The target is the head-tail adaptor of bacteriophage SPP1, from an uncultured Caudovirales phage: MRPVSIGVEPTAATLTTVYTVPTGYYAKMNLMYIHNAGSGSKYITVQWIDTSASATHDILNQYSMNAKTYLQFNGGAYIVLEEGDQIKIETESGSVFTFLATFEETGLTRQ

The starting binder is a nanobody: DVQLVESGGGLVQPGGSLRLSCAASESIAGINMLAWYRQGPGEQRELVAVIFRRGNTVYADSVKGRFTISRDNAKNMVYLLMSNLRPEDTAVYYCNRNSREPWGQGTQVTVSS

Computed backbone of the complex, before any changes:
């Protein structure tokens, strides 16, 4: 198992791939931190791209956040991502967000 | 491209304080995420503190209220001020942008009981 930390300030109104699970691994997403660093209420979408099922799951769908507030998810709940799965984010036009996620990557056993 | 070199580690007594420094080879003003990590004996490397270019910070629960991350873009420095140190803070401390290769050599912090 290896820990990974990814921090970004996404370009507003742009669907941005934050993380792709590397070949040969699966991953647990165990921290998500989202901060609206801007001056007004703005929304963020966070998506889990389930590559094997060719499906997109909204973790947050246009979730509105007040200026200068943050959300942080950690503790006992986590999302398991399979090989090739992705986390993508998209923020509202004119927004300024910071986003942090951490993962634990585990090598796949081949037998 | 950016080289990050850790320094300022040492031997301290429990309850003591220490400031770690991270010198960057290039400007950090445009680098969004800078962070400190640590790896204790027999443990995985773990995230300790994050600072974003806009100044907001995130801390591991184990260090909240005791550690402070800061950045000085004019000096191309990242700092970790550690207060009220405990034996379990003993680790090699690393500075990096994300969890990306290559890692520096780190700086050893040892808190002797």
């Amino acid at each position: 198992m290896r820990p990974v930390s990814i921090g970004v300030e996404p370009t507003a109104a742009t669907l941005t791939t934050v993380y792709t699970v590397p070949t040969g691994y699966y991953a647990k997403m165990n921290l998500m931190y989202i901060h609206n660093a801007g001056s007004g209420s703005k929304y963020i979408t966070v998506q889990w791209i389930d590559t094997s099922a060719s499906a997109t799951h909204d973790i947050l769908n246009q979730y509105s956040m007040n200026a200068k507030t943050y959300l942080q998810f950690n503790g006992g709940a986590y999302i398991v991502l399979e090989e090739g799965d992705q986390i993508k984010i998209e923020t509202e036009s004119g927004s300024v967000f910071t986003f942090l996620a951490t993962f634990e990557e585990t090598g796949l056993t081949r037998q | 491209d950016v080289q990050l070199v850790e320094s300022g580690g040492g031997l301290v007594q429990p309850g003591g304080s220490l400031r770690l420094s991270c010198a960057a080879s290039e400007s950090i003003a445009g680098i969004n995420m800078l962070a400190w990590y640590r790896q204790g004996p027999g443990e995985q490397r773990e995230l300790v503190a994050v600072i974003f270019r806009r100044g907001n910070t995130v801390y591991a629960d184990s260090v909240k209220g005791r550690f402070t991350i800061s950045r000085d873009n004019a000096k191309n420095m990242v700092y970790l001020l550690m207060s009220n140190l405990r034996p379990e803070d003993t680790a090699v401390y690393y500075c990096n942008r994300n969890s990306r290769e290559p890692w520096g050599q780190g700086t050893q912090v040892t808190v002797s009981s």

The site lies mostly on target strands, at P3 to V8, L31, Y33, H35, Q72, V96 to L100 and T102, with M1, E9 and N74 in loops. Numbering runs sequentially along each chain, not by an antibody scheme. Every structure and binding effect here is computed, not measured. Each mutant is compared with the parent, the best design up to that point.

The first mutant changes M to S at position 33 in the binder's CDR1, where methionine rests against target G7 and L100. True or false: it is predicted to outperform the parent.

Result: False, it falls far short, and no reliable complex emerges. Serine is probably too short to cover target L100, and nothing here makes up for that.

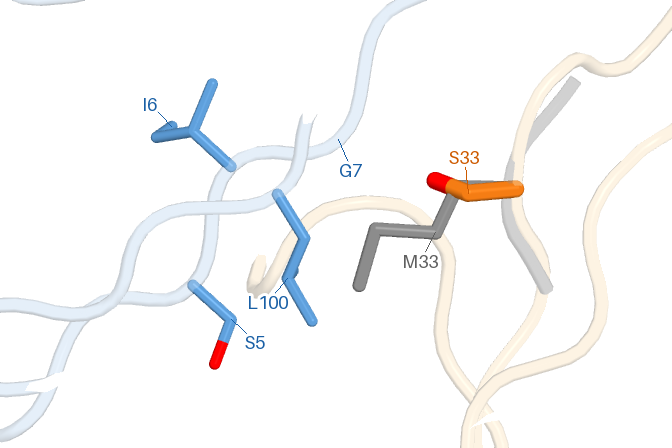
M to S at position 33, laid onto the parent's pose near target G7 and L100, with the old side chain gray, the new orange and target residues blue. Only one of the repeated predictions is pictured each time, with dashes for its possible hydrogen bonds; the discussion ignores those that don't recur across predictions.

Now M to S at position 33 comes with V to Y at position 58 in CDR2, where valine touches target Y33 and L100. Is this mutant predicted to hold the target as well as before?

Result: Yes, and even better, so both substitutions enter the parent. Binder S33 touches target G7, while Y58 spreads across target L31, Y33, Q72 and L100. Binder V50 also gains contact with target L100, and N98 with I6. Since the serine alone fares badly, tyrosine makes the difference, probably by covering this largely hydrophobic patch with its broad ring.

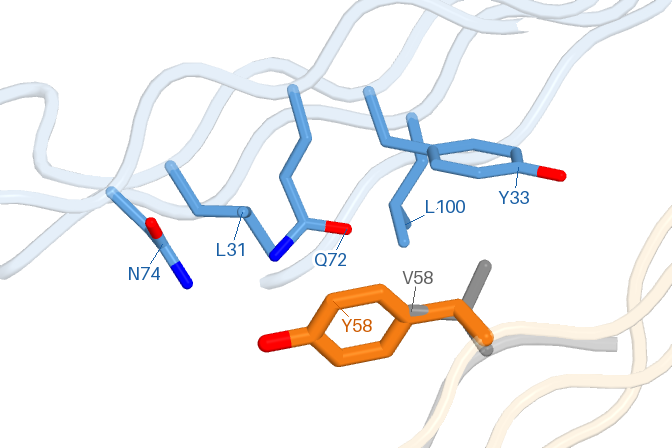
V to Y at position 58, with target L31, Y33, Q72 and L100.

Binder S33 sits against target G7, while S99 in CDR3 touches target V4 and hydrogen-bonds to S5 and its backbone. Any predicted penalty from S to Q at position 33 plus S to F at position 99?

Result: Yes, a large one, and the binder's placement becomes uncertain. Both side chains grow beside a target strand and may crowd it, but their effects cannot be separated.

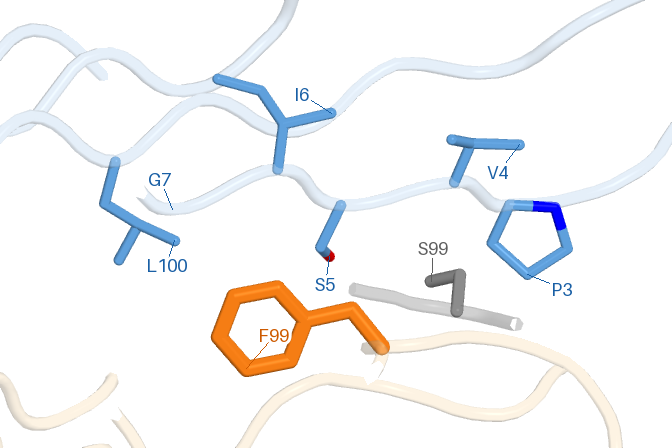
S to F at position 99, with target P3 to G7 and L100.

Binder F52 in CDR2 lies against target G7, Y33, T98 and F99, and S33 also meets G7. If I introduce S to P at position 33 and F to N at position 52, does predicted binding go down?

Result: Yes, it drops steeply, leaving no trustworthy pose. Proline may distort CDR1, and asparagine gives up a broad aromatic surface. Either could be responsible.

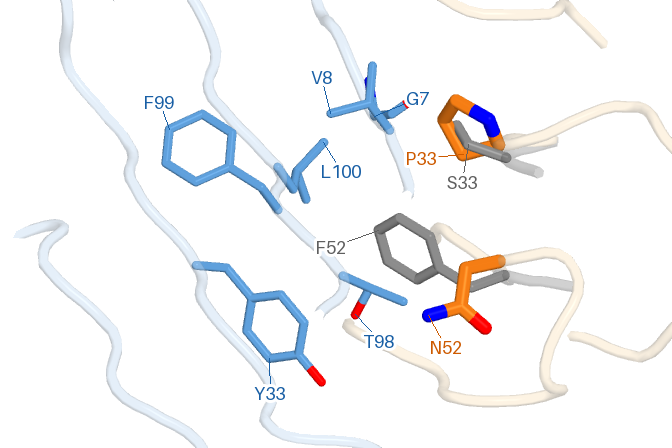
F to N at position 52 and S to P at position 33, laid onto the parent's pose near target G7, Y33, T98 and F99.

Binder N56 in CDR2 hydrogen-bonds to target Y33, H35 and T98, and leans on H35. Is N to H at position 56 expected to undermine what the parent does well?

Result: No, it builds on it and is carried forward. Histidine keeps the bonds to target Y33 and H35 and packs against H35 and T98. Binder L47 gains target L100, F52 trades target Y33 for V8 and E9, and Y58 loses target Q72. A ring that both packs and hydrogen-bonds plausibly suits these polar, aromatic neighbours, though the surrounding shifts may also contribute.

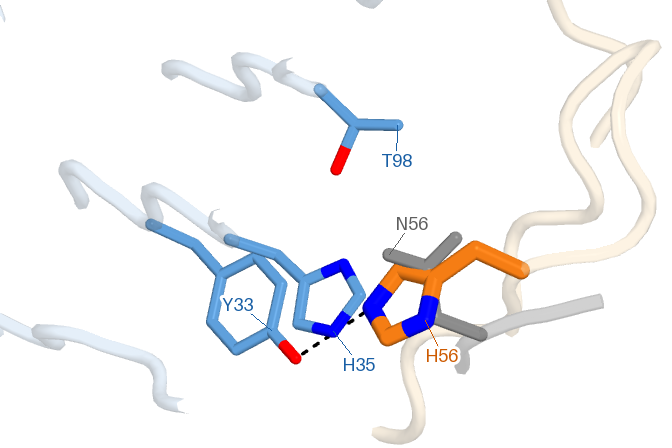
N to H at position 56, with target Y33, H35 and T98.

If we swap S to L at position 99, replacing the serine that touches target V4 and bonds to S5, does the modelled grip change?

Result: Yes, it weakens greatly, with no dependable docking. Leucine has no hydroxyl for hydrogen bonding and is probably too bulky so close to the target's backbone.

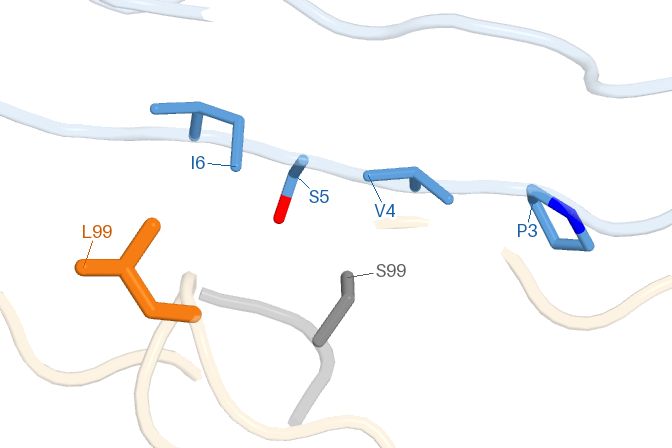
S to L at position 99, laid onto the parent's pose beside target P3 to I6.

Binder V50 in CDR2 contacts target L100, and S99 engages target V4 and S5. True or false: V to A at position 50 with S to A at position 99 is predicted to beat the parent.

Result: False, it does much worse, and the model cannot place it with confidence. One substitution trims a hydrophobic contact and the other removes a hydroxyl, so either loss may matter.

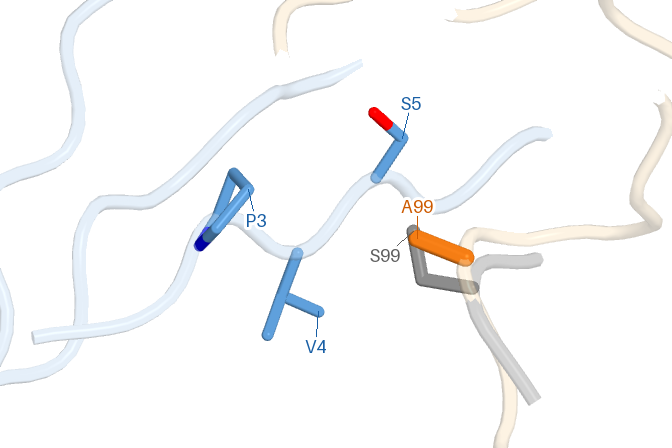
S to A at position 99, with target P3, V4 and S5.

Binder F52 now rests on target G7, V8, E9 and T98. With F to Y at position 52, is the binder expected to hold on as well as before?

Result: No, far less well, and no convincing complex forms. The only addition is a hydroxyl, which suggests that the ring's tip has no room or no partner for a polar group.

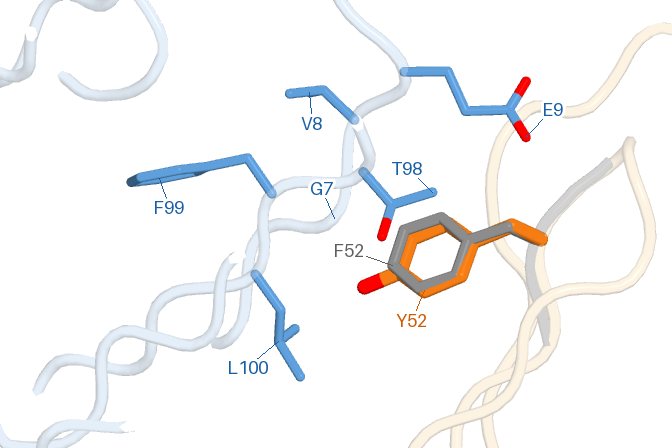
F to Y at position 52, laid onto the parent's pose near target G7, V8, E9 and T98.

Any computed penalty from S to T at position 99, where serine meets target V4 and hydrogen-bonds to S5?

Result: Yes, a heavy one. Threonine makes only a backbone-to-backbone hydrogen bond with target S5. Binder R45 gains target P3 and N98 gains S5, but R100 comes near the like-charged target R2. Binder F52 loses target V8, H56 loses T98, and R53 loses its backbone bond to E9. The extra methyl seems to shift the whole fit, so a hydroxyl alone is not enough.

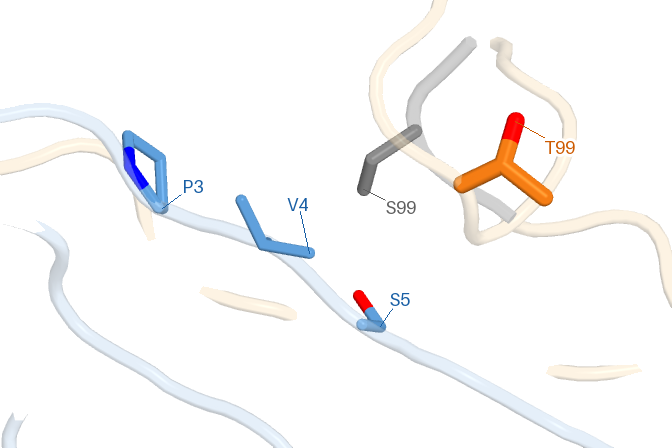
S to T at position 99, with target P3, V4 and S5.

Binder N98 in CDR3 touches target I6 and hydrogen-bonds to the backbone of G7. If I introduce N to F at position 98, is binding predicted to go down?

Result: Yes, sharply, and the pose is unresolved. A phenyl ring cannot supply that hydrogen bond and may not fit against the strand.

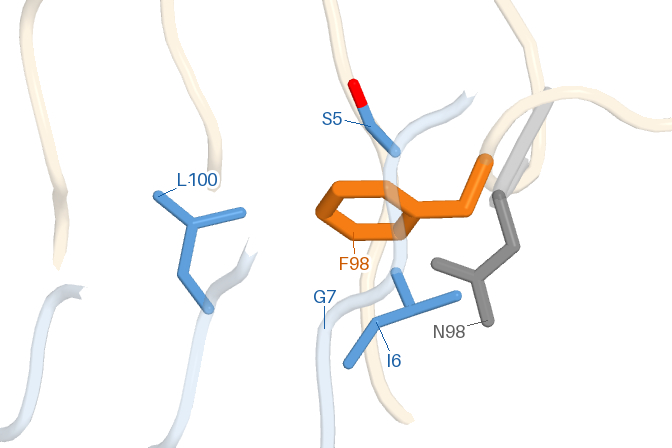
N to F at position 98, with target S5, I6, G7 and L100.

Binder V50 touches target L100, while R53 in CDR2 holds target E9 through a salt bridge and a backbone hydrogen bond. Do V to A at position 50 and R to Y at position 53 undermine the parent's predicted binding?

Result: Yes, severely, with no credible placement. Tyrosine cannot form a salt bridge, and alanine offers less to target L100. Both mutants with this alanine carry a second substitution, so its share is unknown.

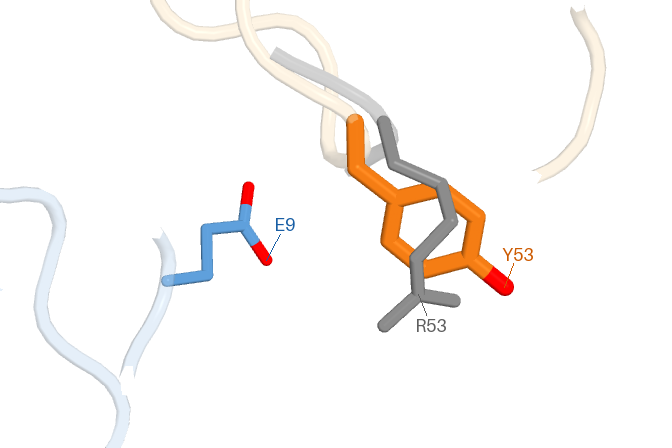
R to Y at position 53, with target E9.

If we swap N to D at position 98, where asparagine meets target I6 and the G7 backbone, does the modelled hold differ?

Result: Yes, it loosens. Aspartate shows the same contacts, so these do not explain the decline. A negative charge may be costly to bury against the strand.

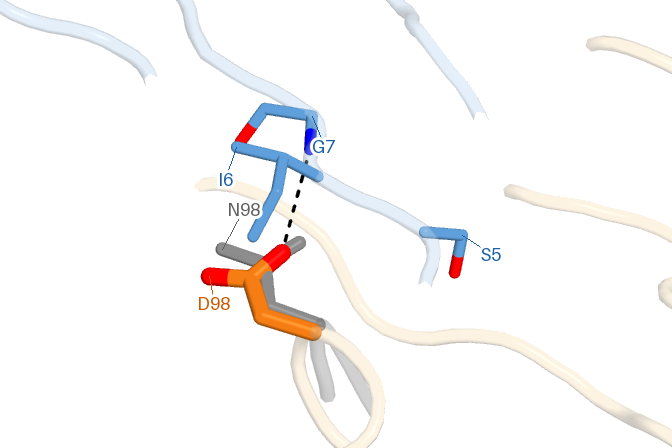
N to D at position 98, with target S5, I6 and G7.

True or false: S to N at position 99, replacing the serine at target V4 and S5, is predicted to outperform the parent.

Result: False, it trails by a wide margin and finds no reliable pose. Asparagine is polar but longer. Together with leucine and threonine, it suggests that this spot needs serine's small size as well as its hydrogen bonding.

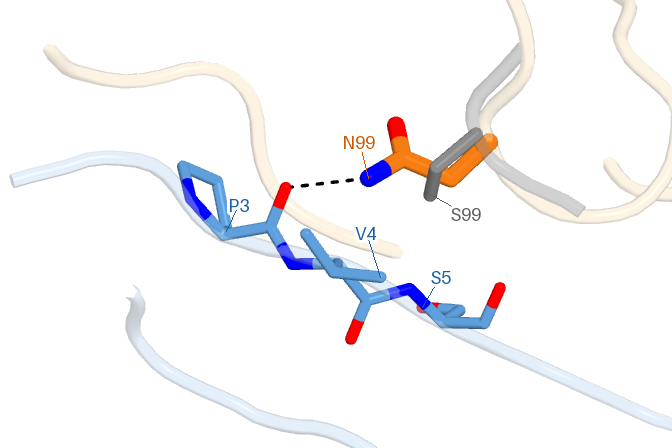
S to N at position 99, with target P3, V4 and S5.

After N to Y at position 98, in place of the amide that contacts target I6 and G7, does the computed hold stay as good?

Result: No, it is far poorer, and the docking is uncertain. Tyrosine can hydrogen-bond, but its hydroxyl sits much farther out. As with phenylalanine, the ring probably crowds the strand.

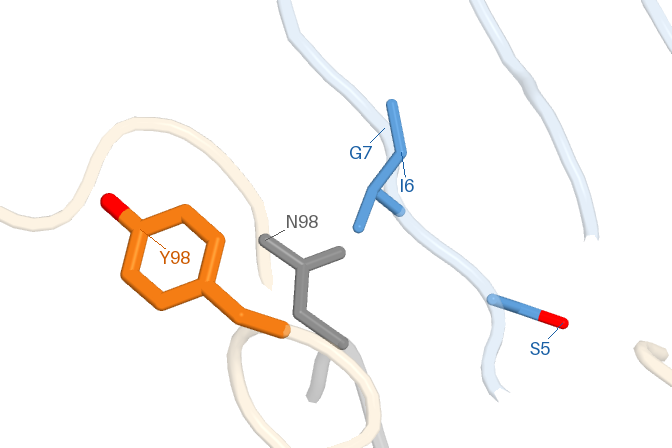
N to Y at position 98, with target S5, I6 and G7.

Binder N32 in CDR1 only grazes target E9. Any predicted penalty from N to Q at position 32?

Result: None; it is a bonus, and the parent takes it on. Glutamine packs against target E9 and hydrogen-bonds to its backbone, although binder H56 loses contact with target T98. One more methylene apparently brings the amide within reach.

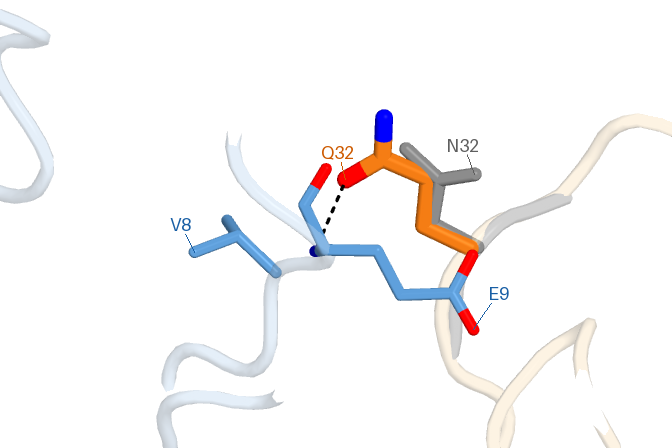
N to Q at position 32, with target V8 and E9.

Binder Y58 covers target L31, Y33 and L100. If I introduce Y to H at position 58, does expected binding go down?

Result: Yes, it drops. Histidine keeps target Y33 and L100 and adds a hydrogen bond to Q72, while binder H56 regains target T98. However, the contact with target L31 is gone. Broad hydrophobic coverage seems worth more here than an extra polar bond.

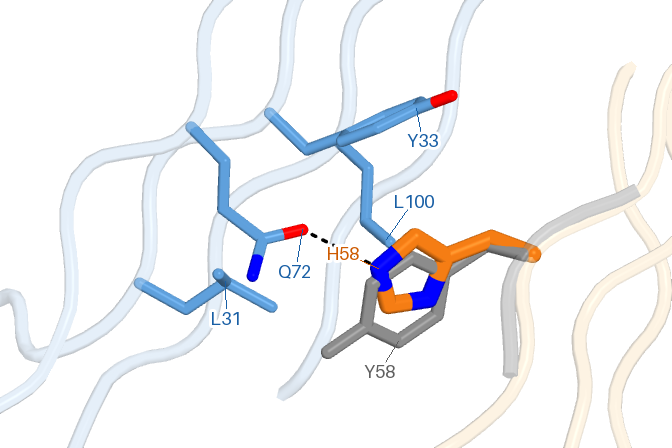
Y to H at position 58, with target L31, Y33, Q72 and L100.

Is F to V at position 52, replacing the ring on target G7, V8, E9 and T98, predicted to undermine the parent?

Result: Yes, badly, and no well-defined complex remains. Valine is hydrophobic, but probably too short to span the surface that phenylalanine covers.

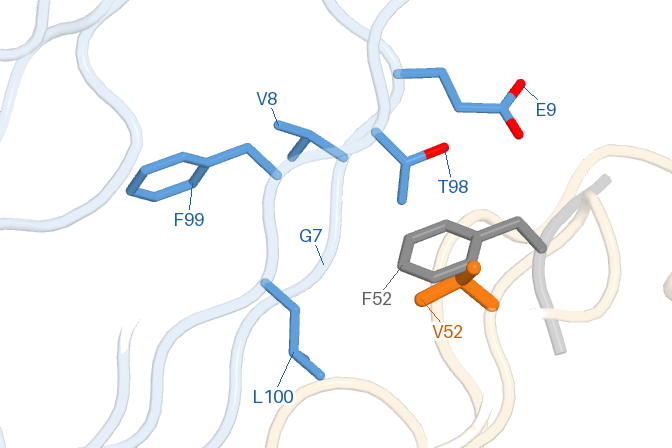
F to V at position 52, with target G7, V8, E9 and T98.

Binder F52 rests on target G7 to E9 and T98, and N98 engages target I6 and G7. If we swap in F to Y at position 52 with N to T at position 98, does the modelled grip change?

Result: Yes, it is much weaker, without a dependable pose. The tyrosine is already very damaging alone, so this shows only that threonine does not rescue it.

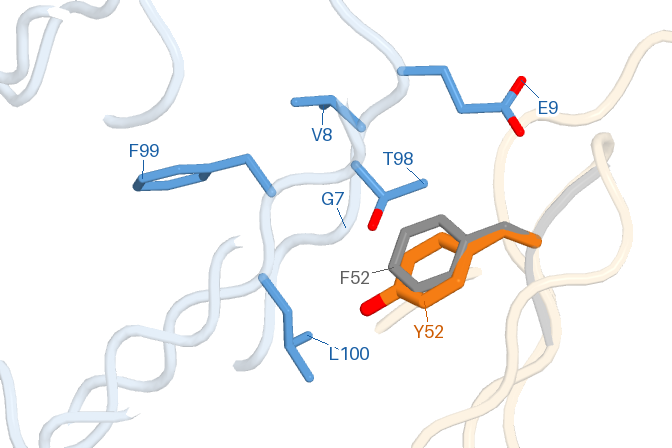
F to Y at position 52, laid onto the parent's pose near target G7, V8, E9 and T98.

The best design overall carries N to Q at position 32, M to S at position 33, N to H at position 56 and V to Y at position 58. It is predicted to bind far better than the start, with moderate confidence in its interface.

Its sequence is: DVQLVESGGGLVQPGGSLRLSCAASESIAGIQSLAWYRQGPGEQRELVAVIFRRGHTYYADSVKGRFTISRDNAKNMVYLLMSNLRPEDTAVYYCNRNSREPWGQGTQVTVSS

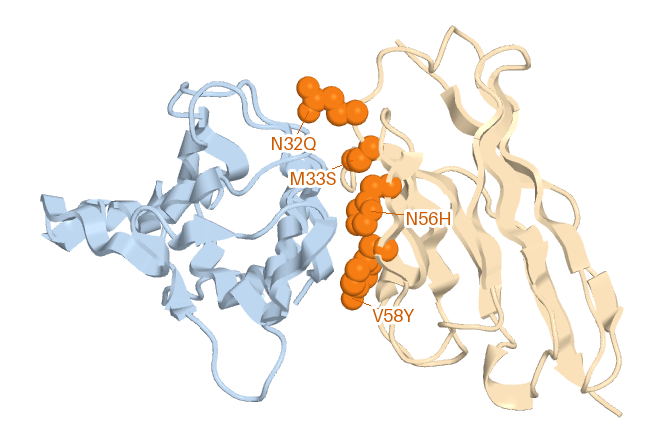
The whole final complex, with the target pale blue, the binder pale orange and side chains that differ from the start as orange spheres.

What does this target want from a binder? Along its V4 to G7 strand, the predictions favor small, neutral hydrogen-bonding side chains: serine at binder position 99, asparagine at 98 and serine at 33, the last only alongside tyrosine at 58. That tyrosine covers target L31, Y33 and L100, with binder L47 and V50 also meeting L100. Position 52 favors phenylalanine across target G7 to E9 and T98, and position 56 favors histidine against target Y33 and H35. Around target E9, the best design has glutamine at 32 and salt-bridging arginines at 53 and 54, though neither arginine is tested alone.

The predictions disfavor anything larger than serine at binder position 99, rings or negative charge at 98, an added hydroxyl or a smaller side chain at 52, and reduced hydrophobic coverage at 58.